# Design review: a minibinder for a DUF2262 domain

The surface under review combines a helical stretch of mixed acidic and hydrophobic residues, a short strand, and loops bearing aspartates, glycines and a histidine. It belongs to a DUF2262 domain-containing protein from Actinomycetes.

Target sequence: MSEPVRHPLGEFVFVPGTGSVHGWFEGTLRATAAVELVVDTEDPNLARGVLDDVARERETGVLTDGSLIGRIVADLLDLANEVWLDDDEQITARQFRNSLTLMRLTVDAEGVFGAIFHDDADVFAGHGIEVIGTLAHGATKASISG

Starting binder, 66 residues: MMSERLAWYRREFERLYEAGDYEGIRALQLEFGQQLKISPEERREFKELMREFKADYREMQRRRRR

A model of the two together, with the target as the first chain:
């Protein structure tokens, strides 16, 4: 069983895989205590590299809340207002942005990421919101998740 | 005249609802609810069924706490 990985972002504990599912490292981001980070590799050396990349991209890059939330608004605001919300429940881009909280971030050794957001406005009837992308290209799509 | 996809959605909702398959209804909502260009009739029906489901789902979750 692999030792925990210690990093400025936090302490990441190894979770063993089962069957054909490989293991991973997970922990809570030290700076934003409500956010879970999954480093989707079982190799602790690769995991340290991912953590370095995440720290950099969270500070100034494609993993900032602004970048991720921008993708959500771009892909989902019209869907929310046109399909899910009644005429008297319409929301603005600002209202939508302000309702979103990052809950979980998953990043693998190839730089593929997924982010799960909670929506205080509950626009999608209890469904969550997922943003996917790569560290190389940023967020590529936001969608409703269940 | 009801659209073909609205008729399909309504049939699936009713089937899953009678079966008590709430996770199936959640998946159905995602399949239908990702479509931007829907008619006003489709929008109204989707929202009404969603409102009905949401009330029952909240009641089911309250009972699980006891």
């Amino acid at each position: 069983m692999s030792e925990p990985v210690r990093h400025p972002l936090g302490e990441f504990v190894f979770v063993p895989g089962t069957g054909s599912v490989h293991g991973w490292f997970e922990g809570t981001l030290r700076a934003t205590a409500a956010v879970e980070l999954v480093v989707d590799t079982e190799d602790p050396n690769l995991a340290r590299g991912v953590l370095d990349d995440v720290a950099r991209e969270r500070e100034t890059g494609v993993l900032t809340d602004g970048s991720l939330i921008g993708r959500i608004v771009a892909d989902l605001l019209d869907l929310a207002n046109e399909v899910w919300l009644d005429d008297d429940e319409q929301i603005t881009a600002r209202q939508f942005r302000n309702s979103l909280t990052l809950m979980r971030l998953t990043v693998d050794a190839e730089g593929v990421f997924g982010a799960i957001f909670h929506d205080d406005a509950d626009v999608f009837a209890g469904h969550g919101i997922e943003v996917i992308g790569t560290l190389a290209h940023g967020a590529t799509k936001a969608s409703i998740s269940g | 005249m009801m659209s073909e996809r609205l008729a399909w959605y309504r049939r699936e909702f009713e089937r899953l609802y009678e079966a008590g398959d709430y996770e199936g209804i959640r998946a159905l909502q995602l399949e239908f609810g990702q479509q931007l260009k829907i008619s006003p009739e489709e929008r109204r029906e989707f929202k009404e069924l969603m409102r009905e489901f949401k009330a029952d789902y909240r009641e089911m979750q309250r009972r699980r706490r006891r």

Every structure and outcome here is computed, and none has been confirmed by experiment. Edits always refer to the binder, and each variant is built on and compared with the working design, the best so far. That is initially the starting binder, which cannot be reliably placed on the target.

## The faces of binder helices 2 and 3

Computed for R26M/L30A, both in helix 2: essentially unaltered binding. The variant does take up a defined position, with M26 against target H127 and A30 against target I144 on the strand. These contacts bring no clear advantage, and the edits are not kept.

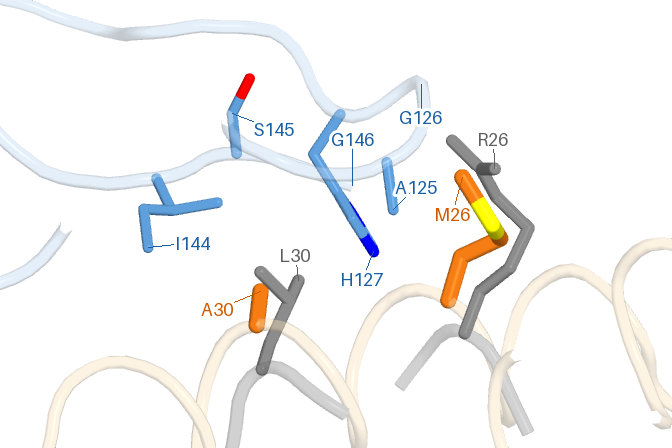
R26M/L30A near target H127 and I144, with old side chains gray, new ones orange and target residues blue. In every panel, a dashed line is a polar contact in that particular model; some don't hold up in repeat predictions, and the text doesn't count them.

The K47W variant, in helix 3, looks like a worse binder than the working design in the prediction. A flexible cation becomes a bulky aromatic, but neither version docks convincingly, so contacts cannot explain the loss.

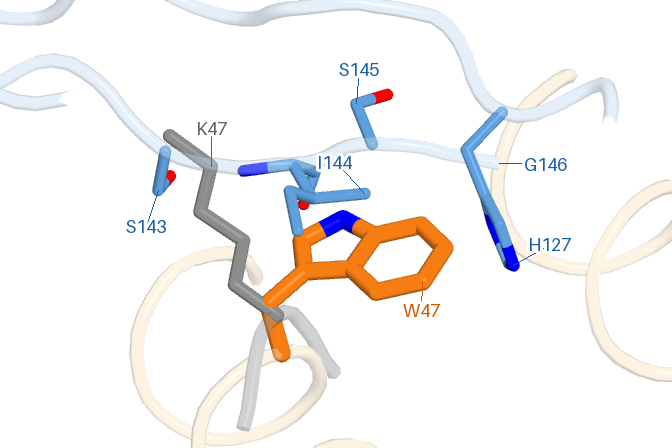
K47W near target H127 and S143 through G146, with the old binder laid onto the new pose.

If R26I/M50L goes ahead, the working design is expected to remain the better binder. The edits put branched hydrophobic side chains on helices 2 and 3. Placement stays uncertain, and their effects cannot be separated.

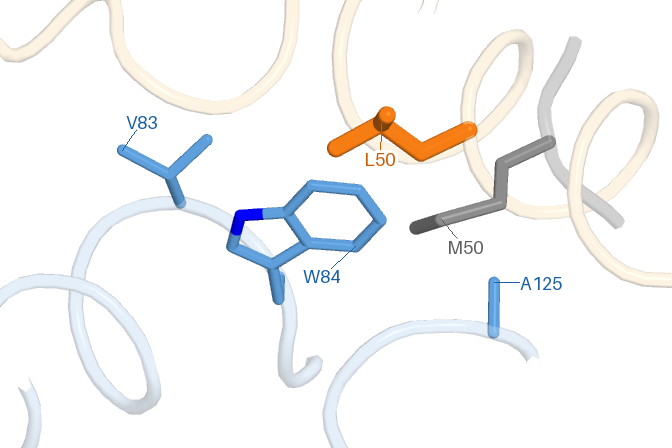
M50L with target V83, W84 and A125.

Computed for L30D/G33Y: weaker binding. Helix 2 gains a negative charge and a large ring where there was no side chain. Either might be awkward against a partly acidic surface, though there is no dependable complex to check.

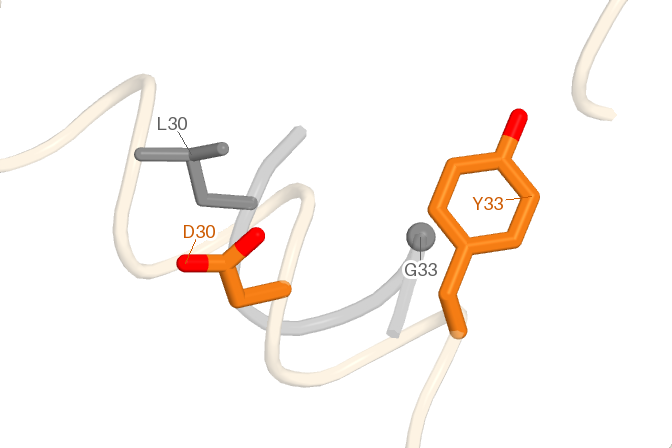
L30D/G33Y, with the old binder laid onto the new pose and no target residue close enough to draw.

Q35R/F46M looks like a worse binder in the model. It adds a charge to the loop after helix 2 and replaces a ring in helix 3 with a flexible chain. The binding mode remains unresolved, leaving the cause open.

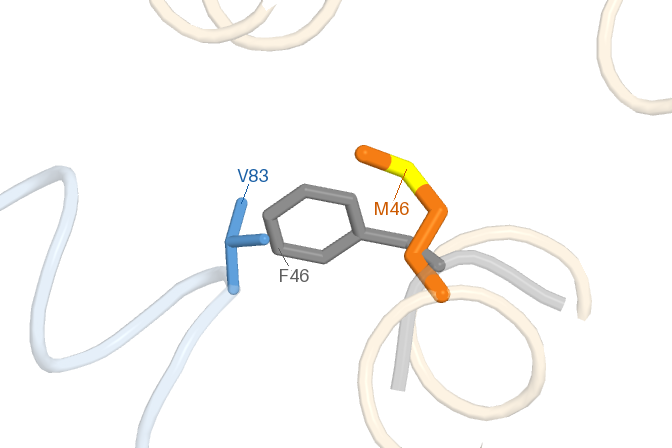
F46M beside target V83, with the old binder laid onto the new pose.

With L30F/K47H, the working design is predicted to stay ahead. Both helices receive a ring, and position 47 loses most of its positive charge. Again there are no trustworthy contacts to interpret.

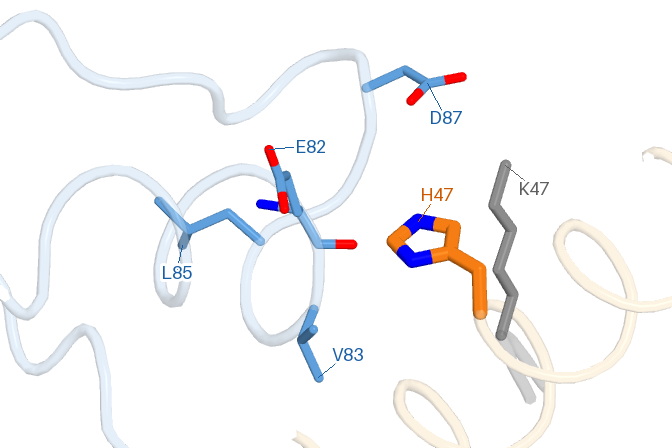
K47H near target E82, V83, L85 and D87, with the old binder laid onto the new pose.

Computed for K47F alone: weaker binding, with no settled position on the target. Tryptophan, histidine and phenylalanine have now each appeared here in a losing variant, which suggests that lysine's charge or flexibility is useful.

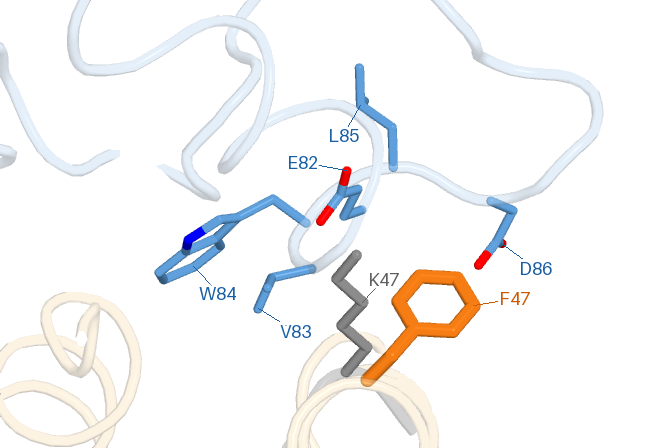
K47F near target E82 through D86, with the old binder laid onto the new pose.

## Along the target's helix and strand

The L30A/R43K variant looks like a better binder in the prediction, and it becomes the working design. The binder now has a defined position. A30 in helix 2 touches target I144, while K43 in helix 3 lies against target E82 and V83 and hydrogen-bonds to the backbone of E82 and L85.

A small alanine may let helix 2 approach the strand, and lysine's amine suits the backbone carbonyls exposed where a helix ends. Neither edit is tested alone, so the credit is shared.

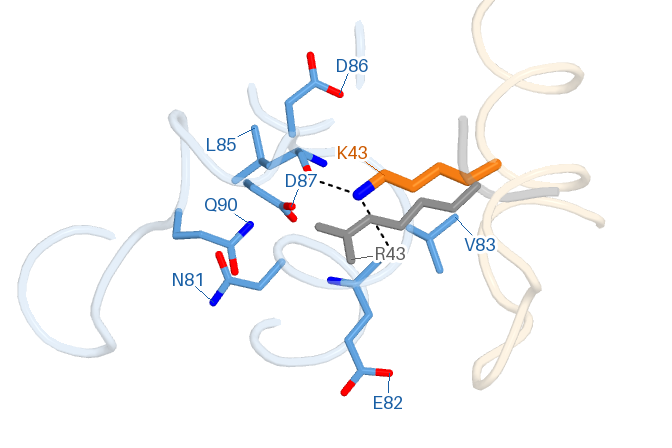
R43K with target N81, E82, V83 and L85.

If K43I goes ahead, the working design is expected to be the better binder. Isoleucine cannot make lysine's side-chain hydrogen bonds to target E82 and L85, and the whole placement becomes uncertain again. The position probably needs a donor of the right reach and shape, which even the original arginine may not have supplied. K43 stays.

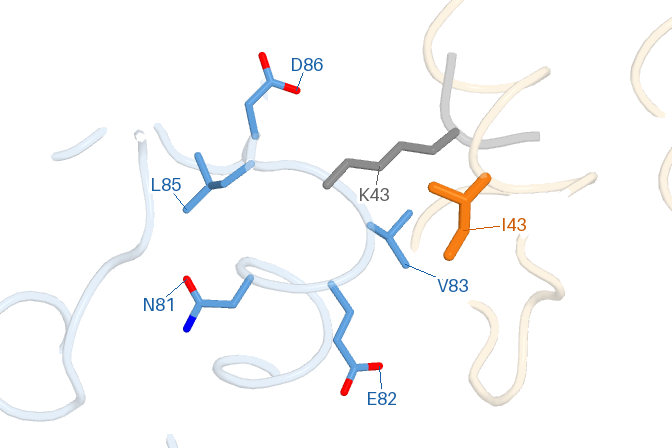
K43I near target E82, V83 and L85.

Computed for R26M alone: about the same binding. Binder R26 rests against target H127 and hydrogen-bonds to the backbone of G146; methionine keeps only the H127 contact. A long side chain beside the histidine may be enough, with or without that bond. R26 is retained.

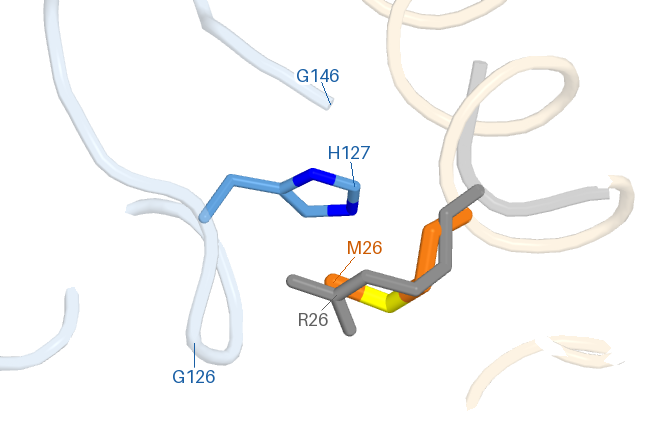
R26M with target G126, H127 and G146.

Q34M/D56T looks neither better nor worse as a modelled binder. Q34 in helix 2 sits against target L79, S143 and I144 and hydrogen-bonds to the I144 backbone. Methionine gives up the bond but also reaches target L76, plausibly an even trade, and binder K47 picks up target W84. Position 56 in helix 3 makes no lasting contact in either form. Neither edit is adopted.

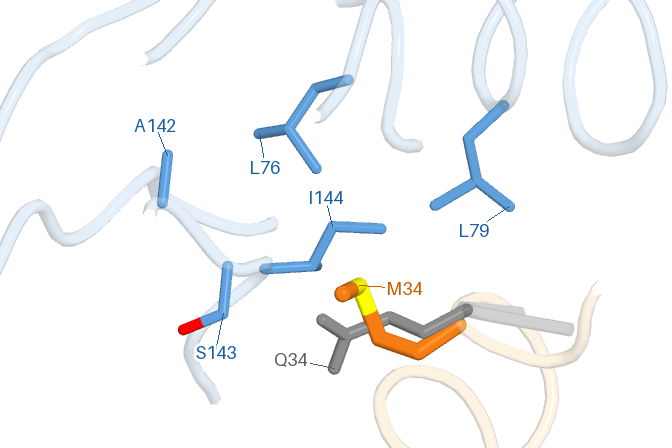
Q34M with target L76, L79, S143 and I144.

## The binder loop and target E82

If K37P goes ahead, the working design is predicted to be outperformed, so the edit is carried forward. Lysine only grazes target E82, and proline has no persistent contact in this variant, but neighbouring binder L36 now settles against E82. The benefit is probably indirect: proline restricts the backbone and may hold the loop in a shape that presents the leucine well.

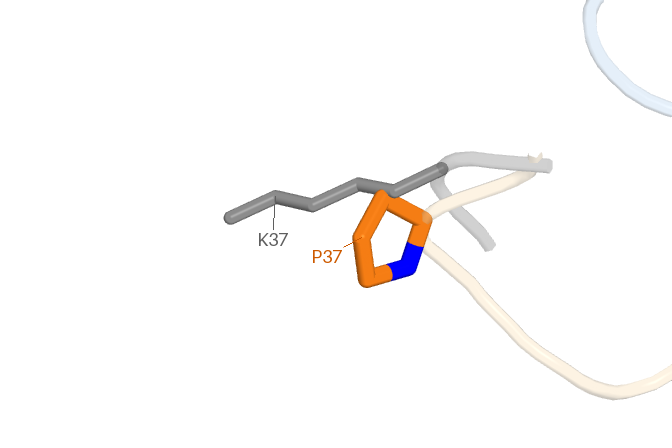
K37P, with no target residue close enough to draw.

Computed for L36K: weaker binding. The loop leucine spans target D78, L79 and E82, whereas lysine touches only L79 and forms no salt bridge with either acid. Binder P37 and K47 gain contacts, but I38 leaves target V83, and R26 and K43 lose backbone hydrogen bonds to target G126 and E82, respectively. Leucine seems to seat the loop better, and it stays.

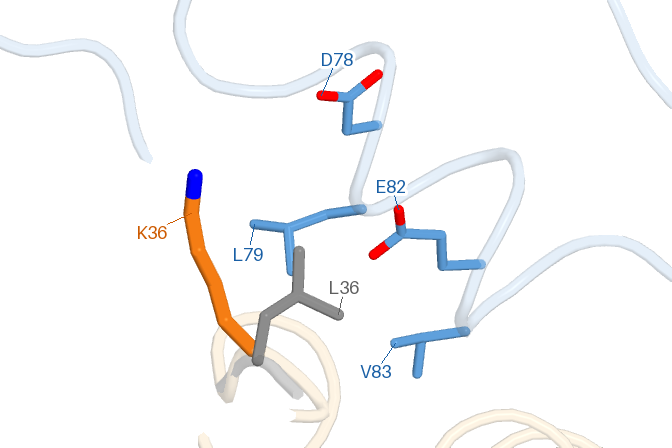
L36K with target D78, L79, E82 and V83.

The Q29M/L36K variant looks level with the working design in predicted binding. In helix 2, Q29 hydrogen-bonds to target H127, while methionine lies against both H127 and W84. This time K36 exchanges leucine's contacts for a salt bridge with target E82. Binder R26 gains contacts with target H127 and G146, and P37 takes over from I38 at target V83, while K43 loses V83 and its bond to the E82 backbone.

Since L36K alone loses ground, Q29M appears to compensate, through its own packing or by allowing the salt bridge. The pair is not kept.

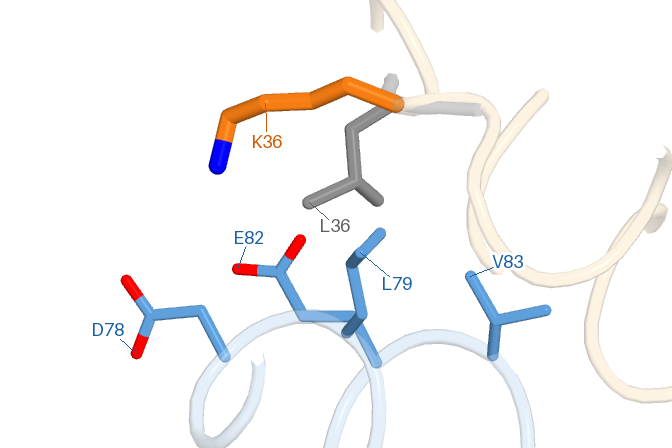
L36K, in the Q29M/L36K variant, with target D78, L79, E82 and V83.

With I38D, the working design is expected to be matched. The loop isoleucine touches target V83, and aspartate makes no stable contact, but binder P37 and K47 move in on V83. K43 swaps its backbone bond to target E82 for a salt bridge, while R26 loses its bond to target G126 and L36 leaves target D78. The rearrangements apparently balance, and I38 is left in place.

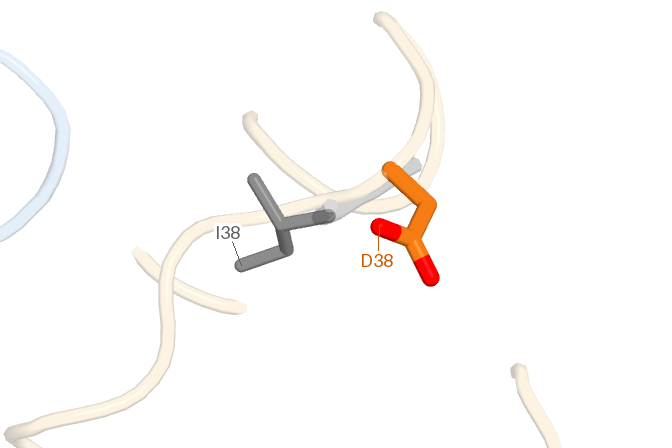
I38D, with the old binder laid onto the new pose and no target residue close enough to draw.

## Around target W84 and H127

Computed for Q29M/F46M: much tighter binding, making this the working design. M29 again replaces a hydrogen bond to target H127 with packing against W84 and H127. In helix 3, F46 touches target V83 and W84, whereas M46 touches only V83. Binder R26 adds contacts with target H127 and G146, and P37 meets target E82. I38 and K43 leave target V83, and K43 loses its bond to the E82 backbone.

Methionine's flexible, sulfur-containing chain fits well against aromatic rings, and removing the phenylalanine may give M29 room beside W84. That remains an inference, because neither edit is tried alone.

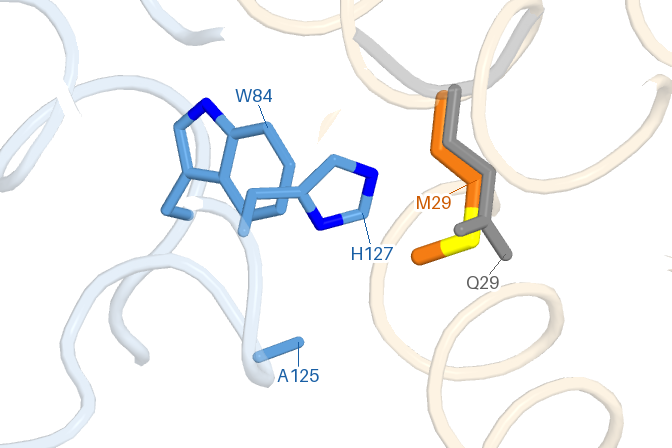
Q29M with target W84, A125 and H127.

## The assembled interface

The best design overall carries Q29M/L30A/K37P/R43K/F46M. It is confidently placed on the target and predicted to bind far better than the start.

Final sequence: MMSERLAWYRREFERLYEAGDYEGIRALMAEFGQQLPISPEEKREMKELMREFKADYREMQRRRRR

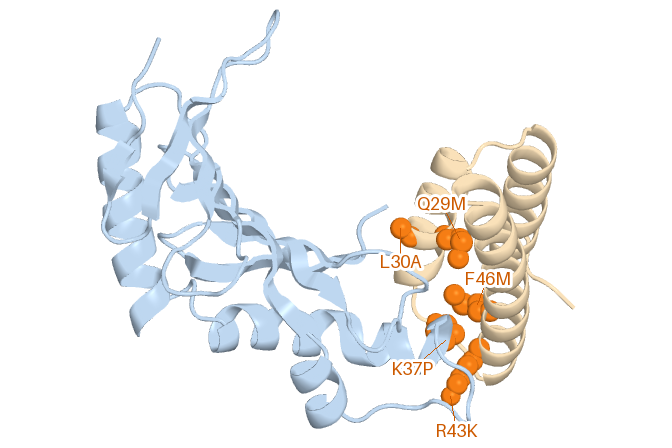
The whole final complex, with the target pale blue, the binder pale orange and side chains that differ from the start as orange spheres.

## What this target wants

The predictions favor flexible hydrophobic side chains around target V83, W84 and H127, supplied by binder M29, M46 and M50. Binder Y57 and R26 also flank H127, and methionine serves about as well at 26. Near target I144, they favor a small residue at binder position 30, with glutamine or methionine at 34. Binder G33 hydrogen-bonds through its backbone to target W84. In the binder loop, L36 covers target D78, L79 and E82, probably helped by proline at 37, while position 38 tolerates aspartate.

The target's acids and exposed backbone suit long cationic side chains. Binder K43 pairs with target E82, and K47 pairs with D87 while bonding to the backbone of N81 and L85. Binder K54 and R58, never varied, reach the W84 backbone and D122, respectively.

The predictions argue against isoleucine at binder position 43 and against lysine at 36 on its own. They also disfavor rings at 47 and bulk or negative charge at 30, although that evidence comes from poorly placed complexes and partly from paired edits. Q29M/F46M and L30A/R43K are best carried as pairs, since their predicted gains are seen only that way.